Interviewer: What is the target?

Designer: A GH32 C-terminal domain-containing protein from Duncaniella, possibly just one domain of it. The site is a surface of strands and adjoining loops, mixing hydrophobic side chains with serines and aspartates.

Interviewer: The target sequence is: MKSVSKTSLGSKARTYSIPELCEIDMEISPKKAESVEIELSNAAGEKVVMIYDAKSDSLSFDRCKSGIVDFSQDFPAVTVSPAYTDGDKVGLRIFIDRSSIEVFGKDGRFAMTNLVFPNSPYSRLSVRATGGSARLSDLKIYSITVE

The starting antibody Fv, numbered sequentially along each chain, is: VH: QVQLQESGPGLVKPSETLSLTCTVSGGSDSYIIYSLGWIRQPPGKGLEWIGSIFRTGSTFYNPSLKSRVTISVDTSKNQFSLKMNSMTAADTAVYYCARFGIIIEDPGGPRSSYVADYWGQGTLVTVSS VL: QSALTQPPSVSGAPGQRVAISCTGSSANIGGRNYVHWYQQLPRTAPKLLIYGDSKRPSGVPDRFSGSQSGTSASLVITGLQPEDEADYFCQSYDTSLGGNVFGTGTKVTVL

Predicted starting complex, target first:
């Protein structure tokens, strides 16, 4: 388990190492920011980009550059869910498996499940804010051992 | 309110590349996650979606046009562009840029429907020798 | 490009009701994808008329209504007025194409 103290988020990304199989628990206060970007990436530059849009209270999940995506025309996709936040906090649980990423709201109001086929495991979490500063008020990274 | 304006040449020679730019301004109601896209309408005919670009830079293209089309965005200028190679007379059309807003669905499906809620005025592009 | 099928034209006298069909497939309308409608007045850009099957943006009169059933959608204009003379297009998302698809368009003529 890795835990991070309260941290200010601005245009410069905060970056953390992550295990291949992990759960990421985070809480973000958007404050004045227009959006918060959460990126999972590997050294080959393959990535999943999530954006929380504070104005619409929604979360997008972009897997278009996540790895192998060209086997179906519909696979490279951006999906969007309402976040159903109850004020100024966004709580997320993100489960990273070998071929899937699942994102849950901590209050249980939404879930997003996406298959991914990266050529190497995602090893990096980056978080930043756009259009103003935000706060990362809780971040915990749990390694998941083989089931 | 969101406004879109197309710019670029009105005349293109056969086999050459069309280059159009769309400038996006306003935005008092820009709280919906959206994409920016190009749509064309040949004279007296219907609408054909060309492609769209999401704010992450991810692009989506009509498969019938994908081999000839590149859409890019310059977020610092609030602009996005269309390049279409190998133009022919069949490509003569009014070209529109548009914003595709998303209707956020409850968790029943990964596919949200995109609606063109703001359109540019359109620019006629004629392909002739 | 695959297209959603609309009748080429419909007509009605002022005050009458006209209906415009939009027929798709399981890859689009029948796949739980919303239908949107656009009005294109002569020599102008299209304008959003109906979204999310049946919702009207602010400023669109309630004589315009939309519905969806199965693989088809319908736009109904009641109390037809001369300013309703325009082309009307439906639009949805198509999963087999991985993108947007428009209808073939319907010209409404007011007699």
């Amino acid at each position: 388990m890795k835990s991070v103290s309260k941290t200010s988020l601005g245009s410069k990304a905060r970056t953390y190492s992550i295990p291949e199989l992990c759960e990421i628990d985070m809480e973000i206060s958007p404050k004045k920011a227009e959006s918060v970007e959460i990126e999972l990436s590997n050294a080959a530059g393959e990535k999943v980009v999530m954006i929380y849009d504070a104005k619409s209270d929604s979360l997008s999940f972009d897997r278009c550059k996540s790895g192998i995506v060209d086997f179906s025309q519909d696979f490279p996709a951006v999906t969007v869910s309402p976040a159903y936040t109850d004020g100024d906090k966004v709580g997320l649980r993100i489960f990273i498996d070998r071929s899937s990423i699942e994102v849950f709201g901590k209050d249980g109001r939404f879930a997003m499940t996406n298959l991914v086929f990266p050529n190497s495991p995602y090893s990096r979490l980056s978080v930043r804010a756009t259009g103003g500063s935000a706060r990362l008020s809780d971040l915990k990274i749990y390694s998941i051992t083989v089931e | 309110q969101v406004q879109l304006q197309e710019s670029g040449p009105g005349l293109v020679k056969p086999s050459e590349t069309l280059s159009l730019t769309c400038t996006v301004s306003g935005g008092s109601d820009s709280y919906i996650i959206y994409s920016l896209g190009w749509i064309r309408q040949p004279p007296g005919k219907g609408l054909e979606w060309i492609g769209s670009i999401f704010r992450t830079g991810s692009t989506f293209y009509n498969p019938s046009l994908k081999s000839r089309v590149t859409i890019s965005v310059d977020t610092s200028k609030n602009q996005f562009s269309l390049k279409m190679n190998s133009m022919t007379a069949a490509d003569t059309a009014v070209y529109y840029c548009a914003r595709f807003g998303i209707i956020i669905e409850d968790p029943g499906g990964p596919r949200s429907s995109y609606v063109a809620d703001y359109w540019g005025q359109g620019t006629l592009v004629t392909v002739s020798s | 490009q695959s297209a959603l099928t609309q009748p080429p034209s419909v007509s009605g006298a002022p005050g009458q009701r006209v209906a415009i069909s939009c027929t798709g497939s399981s890859a689009n309308i029948g796949g739980r994808n919303y239908v949107h409608w656009y009005q294109q007045l002569p020599r102008t850009a299209p304008k959003l008329l109906i979204y999310g099957d049946s919702k009207r943006p602010s400023g669109v009169p309630d004589r315009f209504s939309g519905s969806q059933s199965g693989t088809s959608a319908s736009l109904v204009i009641t109390g037809l007025q001369p300013e309703d003379e325009a082309d009307y297009f439906c639009q949805s998302y198509d999963t087999s194409l991985g993108g947007n698809v428009f209808g073939t368009g319907t010209k409404v003529t007011v007699l």

How do they meet?

Designer: Heavy CDR-H1 lies over target D53 to S60, CDR-H2 reaches D62, C64 and V78, and CDR-H3 covers V80 and P82. Every structure and outcome here comes from computer prediction, not measurement.

Interviewer: The first trial is heavy F54I. Is it worth synthesizing for tighter binding?

Designer: No, it is predicted to bind far worse. This CDR-H2 phenylalanine rests on target S60 and V78, and with isoleucine no reliable complex emerges. A shorter, branched side chain probably cannot replace the ring's broad face.

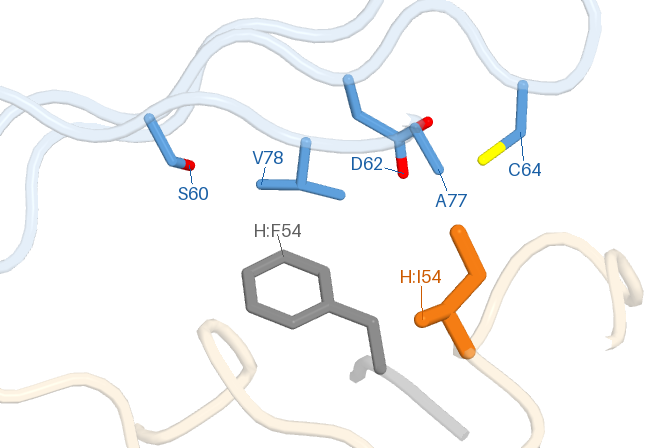
Heavy F54I near target S60 and V78, with the old side chain gray, the new one orange and target residues blue. Throughout, dashed lines are the polar contacts of just the one model drawn; the text goes by what most predictions agree on, which may be fewer bonds.

Interviewer: Should I prioritize heavy I32G?

Designer: Yes, predicted binding rises, and this becomes the current lead. In CDR-H1, isoleucine only grazes target D53 and S56, while glycine just brushes S56. The contacts don't explain the gain, though glycine may let the loop settle more comfortably.

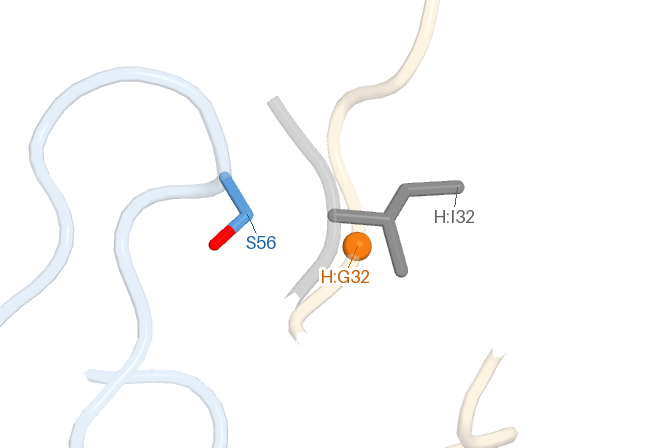
Heavy I32G beside target S56.

Interviewer: Does heavy F54L bind less or more avidly than the current lead?

Designer: Much less avidly, by prediction. The phenylalanine's contacts with target S60 and V78 give way to an uncertain pose. Leucine is hydrophobic too, so ring size or shape seems to matter.

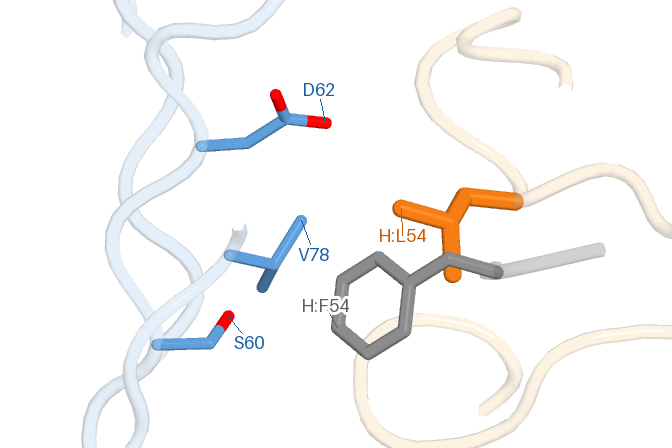
Heavy F54L near target S60, D62 and V78.

Interviewer: Hypothetically, would heavy F60L make binding worse or better?

Designer: Far worse in the model. This CDR-H2 ring sits against target C64 and A77, whereas leucine hardly reaches C64 and P76. Light T95 also leaves target D74, and a new hydrogen bond from heavy D106 to target Y84 doesn't compensate. Leucine is probably too small to span this patch.

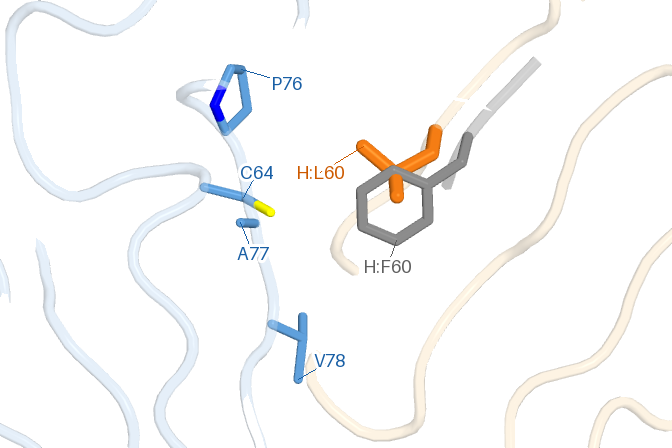
Heavy F60L among target C64, P76, A77 and V78.

Interviewer: Is heavy S58P a gain-of-affinity mutation?

Designer: No, it sharply reduces predicted affinity. The CDR-H2 serine hydrogen-bonds to target D62 and touches C64, while the proline variant has no dependable pose. Proline cannot donate a hydrogen bond and restricts the backbone, and either could be responsible.

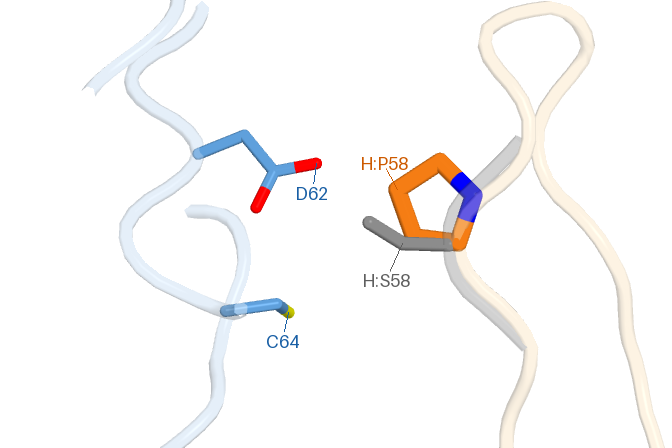
Heavy S58P, laid onto the earlier design's pose, near target D62 and C64.

Interviewer: Do heavy I33L and light T95S together give better affinity than the current lead?

Designer: Yes, better predicted affinity, and both are carried forward. In CDR-H1, leucine keeps isoleucine's contacts with target D53 and S60 but trades target S58 for V80, a natural hydrophobic partner. In CDR-L3, serine meets target D74 as threonine does. Neither mutation can be credited alone.

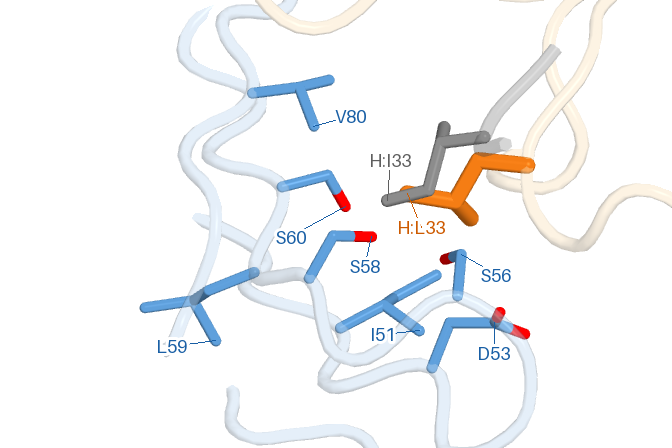
Heavy I33L among target D53, S58, S60 and V80.

Interviewer: Is a variant with heavy G32N and heavy T56N worth making?

Designer: No, it is expected to bind far worse, and the model cannot place it confidently. The glycine has only glancing contacts with target D53 and S56, but the CDR-H2 threonine nestles against V49 and I51 while hydrogen-bonding to D62. Asparagine lacks threonine's methyl group and may fit poorly there, although either mutation could be at fault.

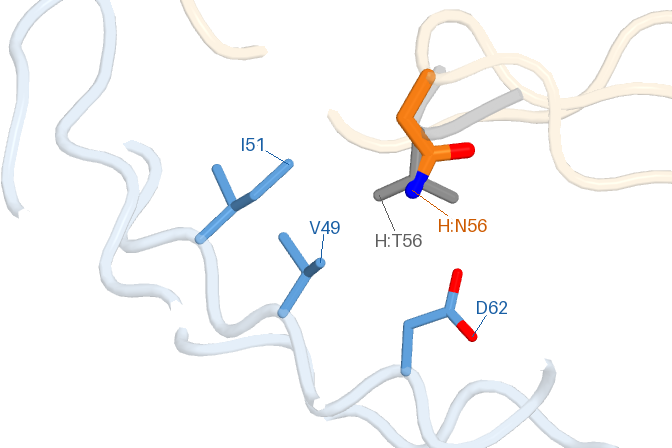
Heavy T56N, laid onto the earlier design's pose, near target V49, I51 and D62.

Interviewer: Does heavy I104P deserve priority?

Designer: Yes, modelled binding rises, making it the current lead. Both residues contact target V80, S81 and P82, but neighboring heavy E105 now forms a backbone-to-backbone hydrogen bond with V80. Proline may hold CDR-H3 in a shape suited to that strand. The gain comes despite losing a salt bridge between heavy R55 and target D53.

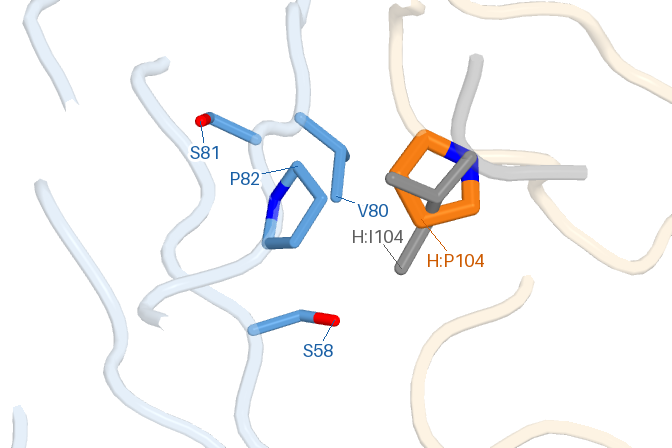
Heavy I104P against target V80, S81 and P82.

Interviewer: On this current lead, does heavy F54L bind less or more avidly?

Designer: Again the prediction is much less avidly. Phenylalanine leans on target V78, and leucine leaves the pose unresolved. The intervening mutations apparently don't relieve the need for that ring.

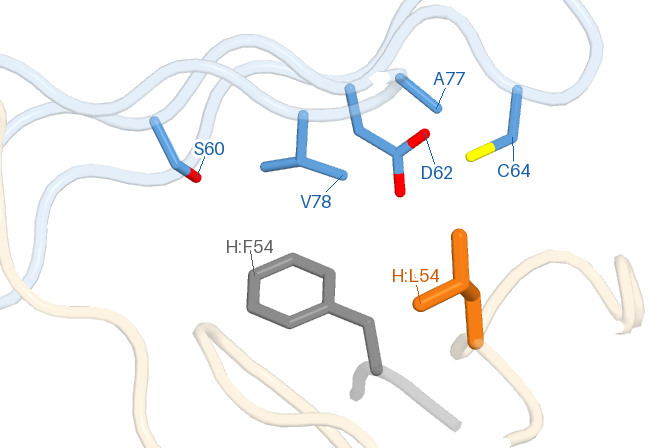
Heavy F54L near target S60, A77 and V78.

Interviewer: Would heavy D29S with heavy P104V be worse or better?

Designer: Worse, as computed. In CDR-H1, position 29 swaps a faint contact with target K55 for one with E34. Valine at 104 keeps target V80 and P82 but loses S81, and the hydrogen bonds from heavy E105 and S112 to the V80 backbone disappear. That suggests CDR-H3, though this pair cannot separate the causes.

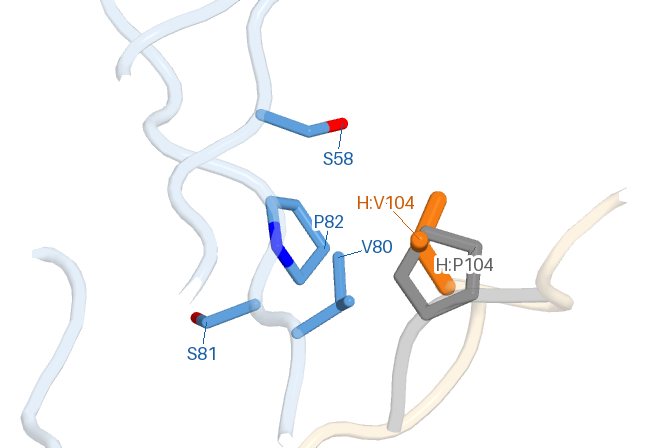
Heavy P104V against target V80, S81 and P82.

Interviewer: Is heavy L33N an affinity gain?

Designer: No, it reduces predicted affinity. Leucine lies across target D53, S58, S60 and V80. Asparagine hydrogen-bonds to both serines and still touches V80, and salt bridges appear from heavy R55 to target D53 and heavy R111 to target D74. Yet heavy E105 and S112 lose their bonds to the V80 backbone. The new polar contacts, which compete with water, probably don't repay that loss and the missing hydrophobic surface.

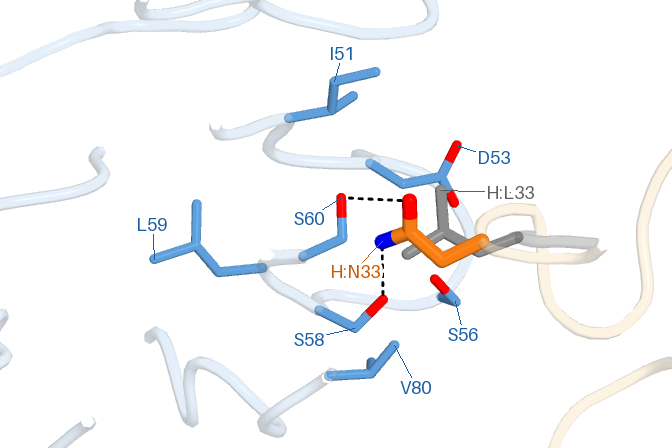
Heavy L33N among target D53, S58, S60 and V80.

Interviewer: Does heavy P104V alone give better affinity than the current lead?

Designer: No, poorer predicted affinity. Valine touches target V80, S81 and P82 just as proline does, yet heavy E105 and S112 again lose their hydrogen bonds to V80. So this mutation suffices for a decline. With isoleucine also behind proline, the likely advantage is proline's control of the backbone.

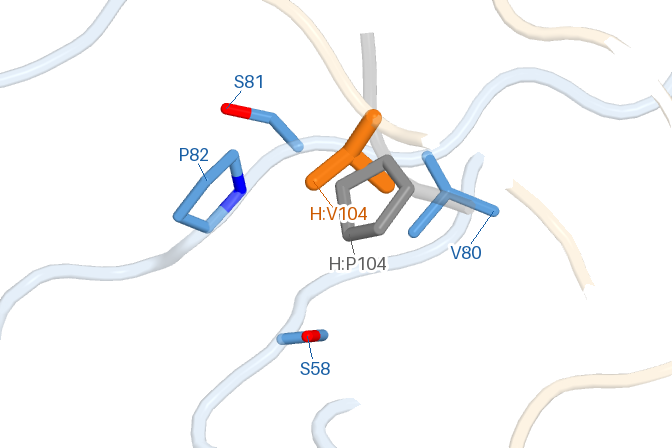
Heavy P104V beside target S58, V80, S81 and P82.

Interviewer: Is heavy T56W worth synthesizing?

Designer: No, predicted binding is far worse. Threonine fits against target V49 and hydrogen-bonds to D62, while tryptophan yields no trustworthy pose. It probably crowds the spot, and it removes the hydroxyl that suits the aspartate.

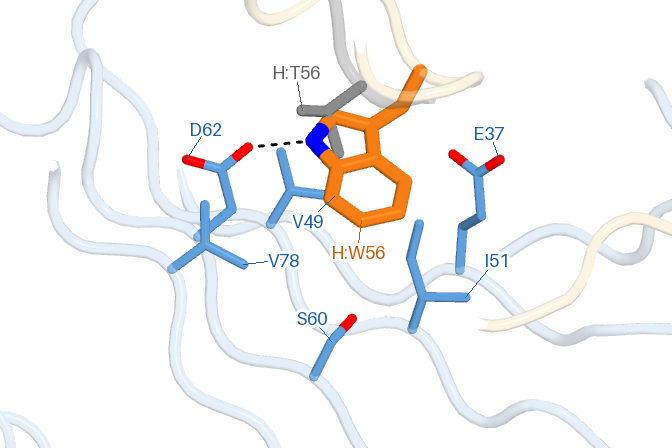
Heavy T56W near target V49, I51 and D62.

Interviewer: Should I prioritize light Y93L?

Designer: No, predicted binding falls. This CDR-L3 tyrosine rests on target D74, whereas leucine makes no consistent target contact. It presumably lacks the reach, and offers an aspartate nothing polar.

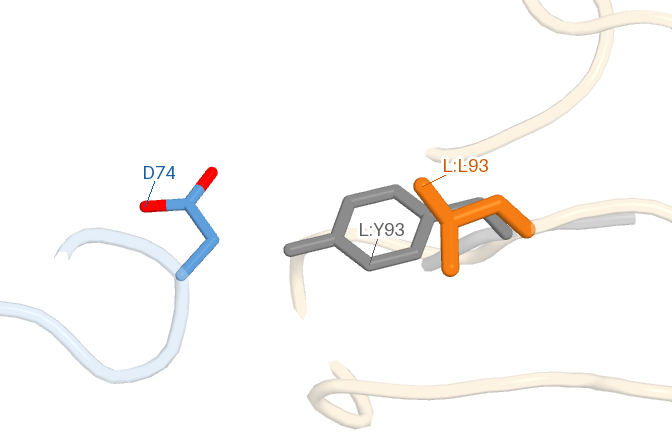
Light Y93L near target D74.

Interviewer: Does heavy Y114E bind less or more avidly than the current lead?

Designer: More avidly in the prediction, so it is carried forward. The CDR-H3 tyrosine only skims target V78, and glutamate has no lasting contact with the target. The contacts leave this gain unexplained.

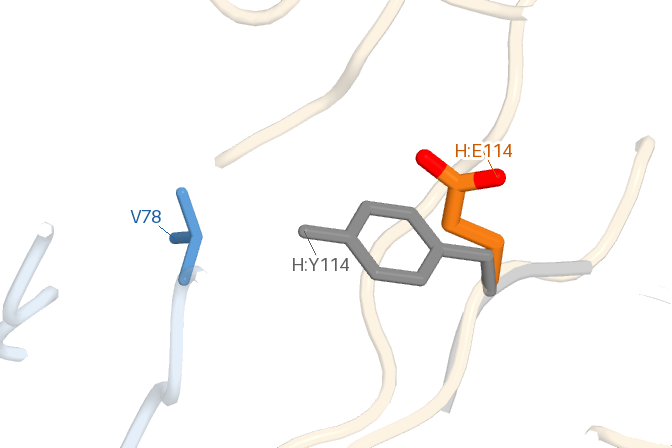
Heavy Y114E near target V78.

Interviewer: Would light G98D make binding worse or better?

Designer: The model says far worse. This CDR-L3 glycine lightly touches target Q73 and D74. Aspartate holds no stable contact, and light Y93 and S95 both come away from D74, although heavy R55 regains its salt bridge to target D53. Repulsion between the aspartates, or lost glycine flexibility, could displace the loop.

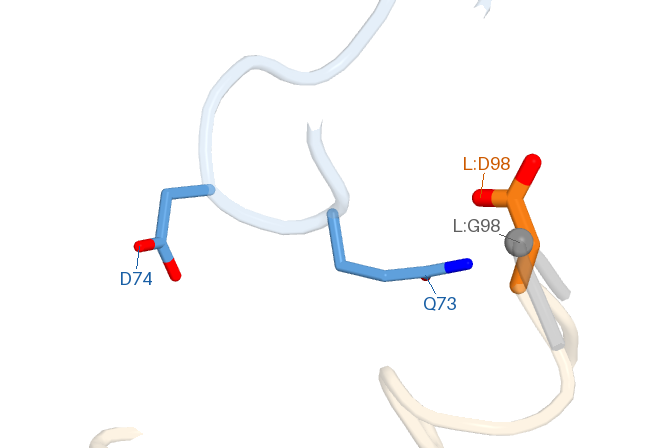
Light G98D near target Q73 and D74.

Interviewer: Which design comes out best overall?

Designer: The one with heavy I32G, I33L, I104P and Y114E plus light T95S. It is predicted to bind far better than the start, with a confidently modelled interface.

Its sequence is: VH: QVQLQESGPGLVKPSETLSLTCTVSGGSDSYGLYSLGWIRQPPGKGLEWIGSIFRTGSTFYNPSLKSRVTISVDTSKNQFSLKMNSMTAADTAVYYCARFGIIPEDPGGPRSSEVADYWGQGTLVTVSS VL: QSALTQPPSVSGAPGQRVAISCTGSSANIGGRNYVHWYQQLPRTAPKLLIYGDSKRPSGVPDRFSGSQSGTSASLVITGLQPEDEADYFCQSYDSSLGGNVFGTGTKVTVL

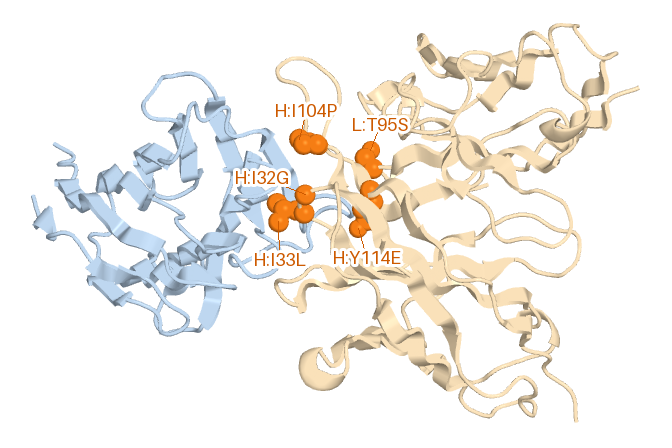
The final complex, with the target pale blue, the binder pale orange and side chains that differ from the start as orange spheres.

Interviewer: What does this target want from a binder?

Designer: The predictions favor phenylalanines at heavy 54 and 60, covering target S60, C64, A77 and V78, and small hydroxyl side chains at heavy 56 and 58 for target D62. Around target V80, they favor hydrophobic residues such as heavy L33 and I102, with proline at heavy 104 apparently positioning E105 and S112 to bond with the target backbone. Light Y93 and S95 cover target D74. At the margins, glycine at heavy 32 and glutamate at heavy 114 are preferred, for unclear reasons.

They argue against aliphatic replacements for those aromatic rings, bulk at heavy 56, proline at heavy 58, asparagine at heavy 33, valine at heavy 104 and aspartate at light 98. Extra salt bridges don't rescue predicted binding when the contacts around target V80 or D74 give way.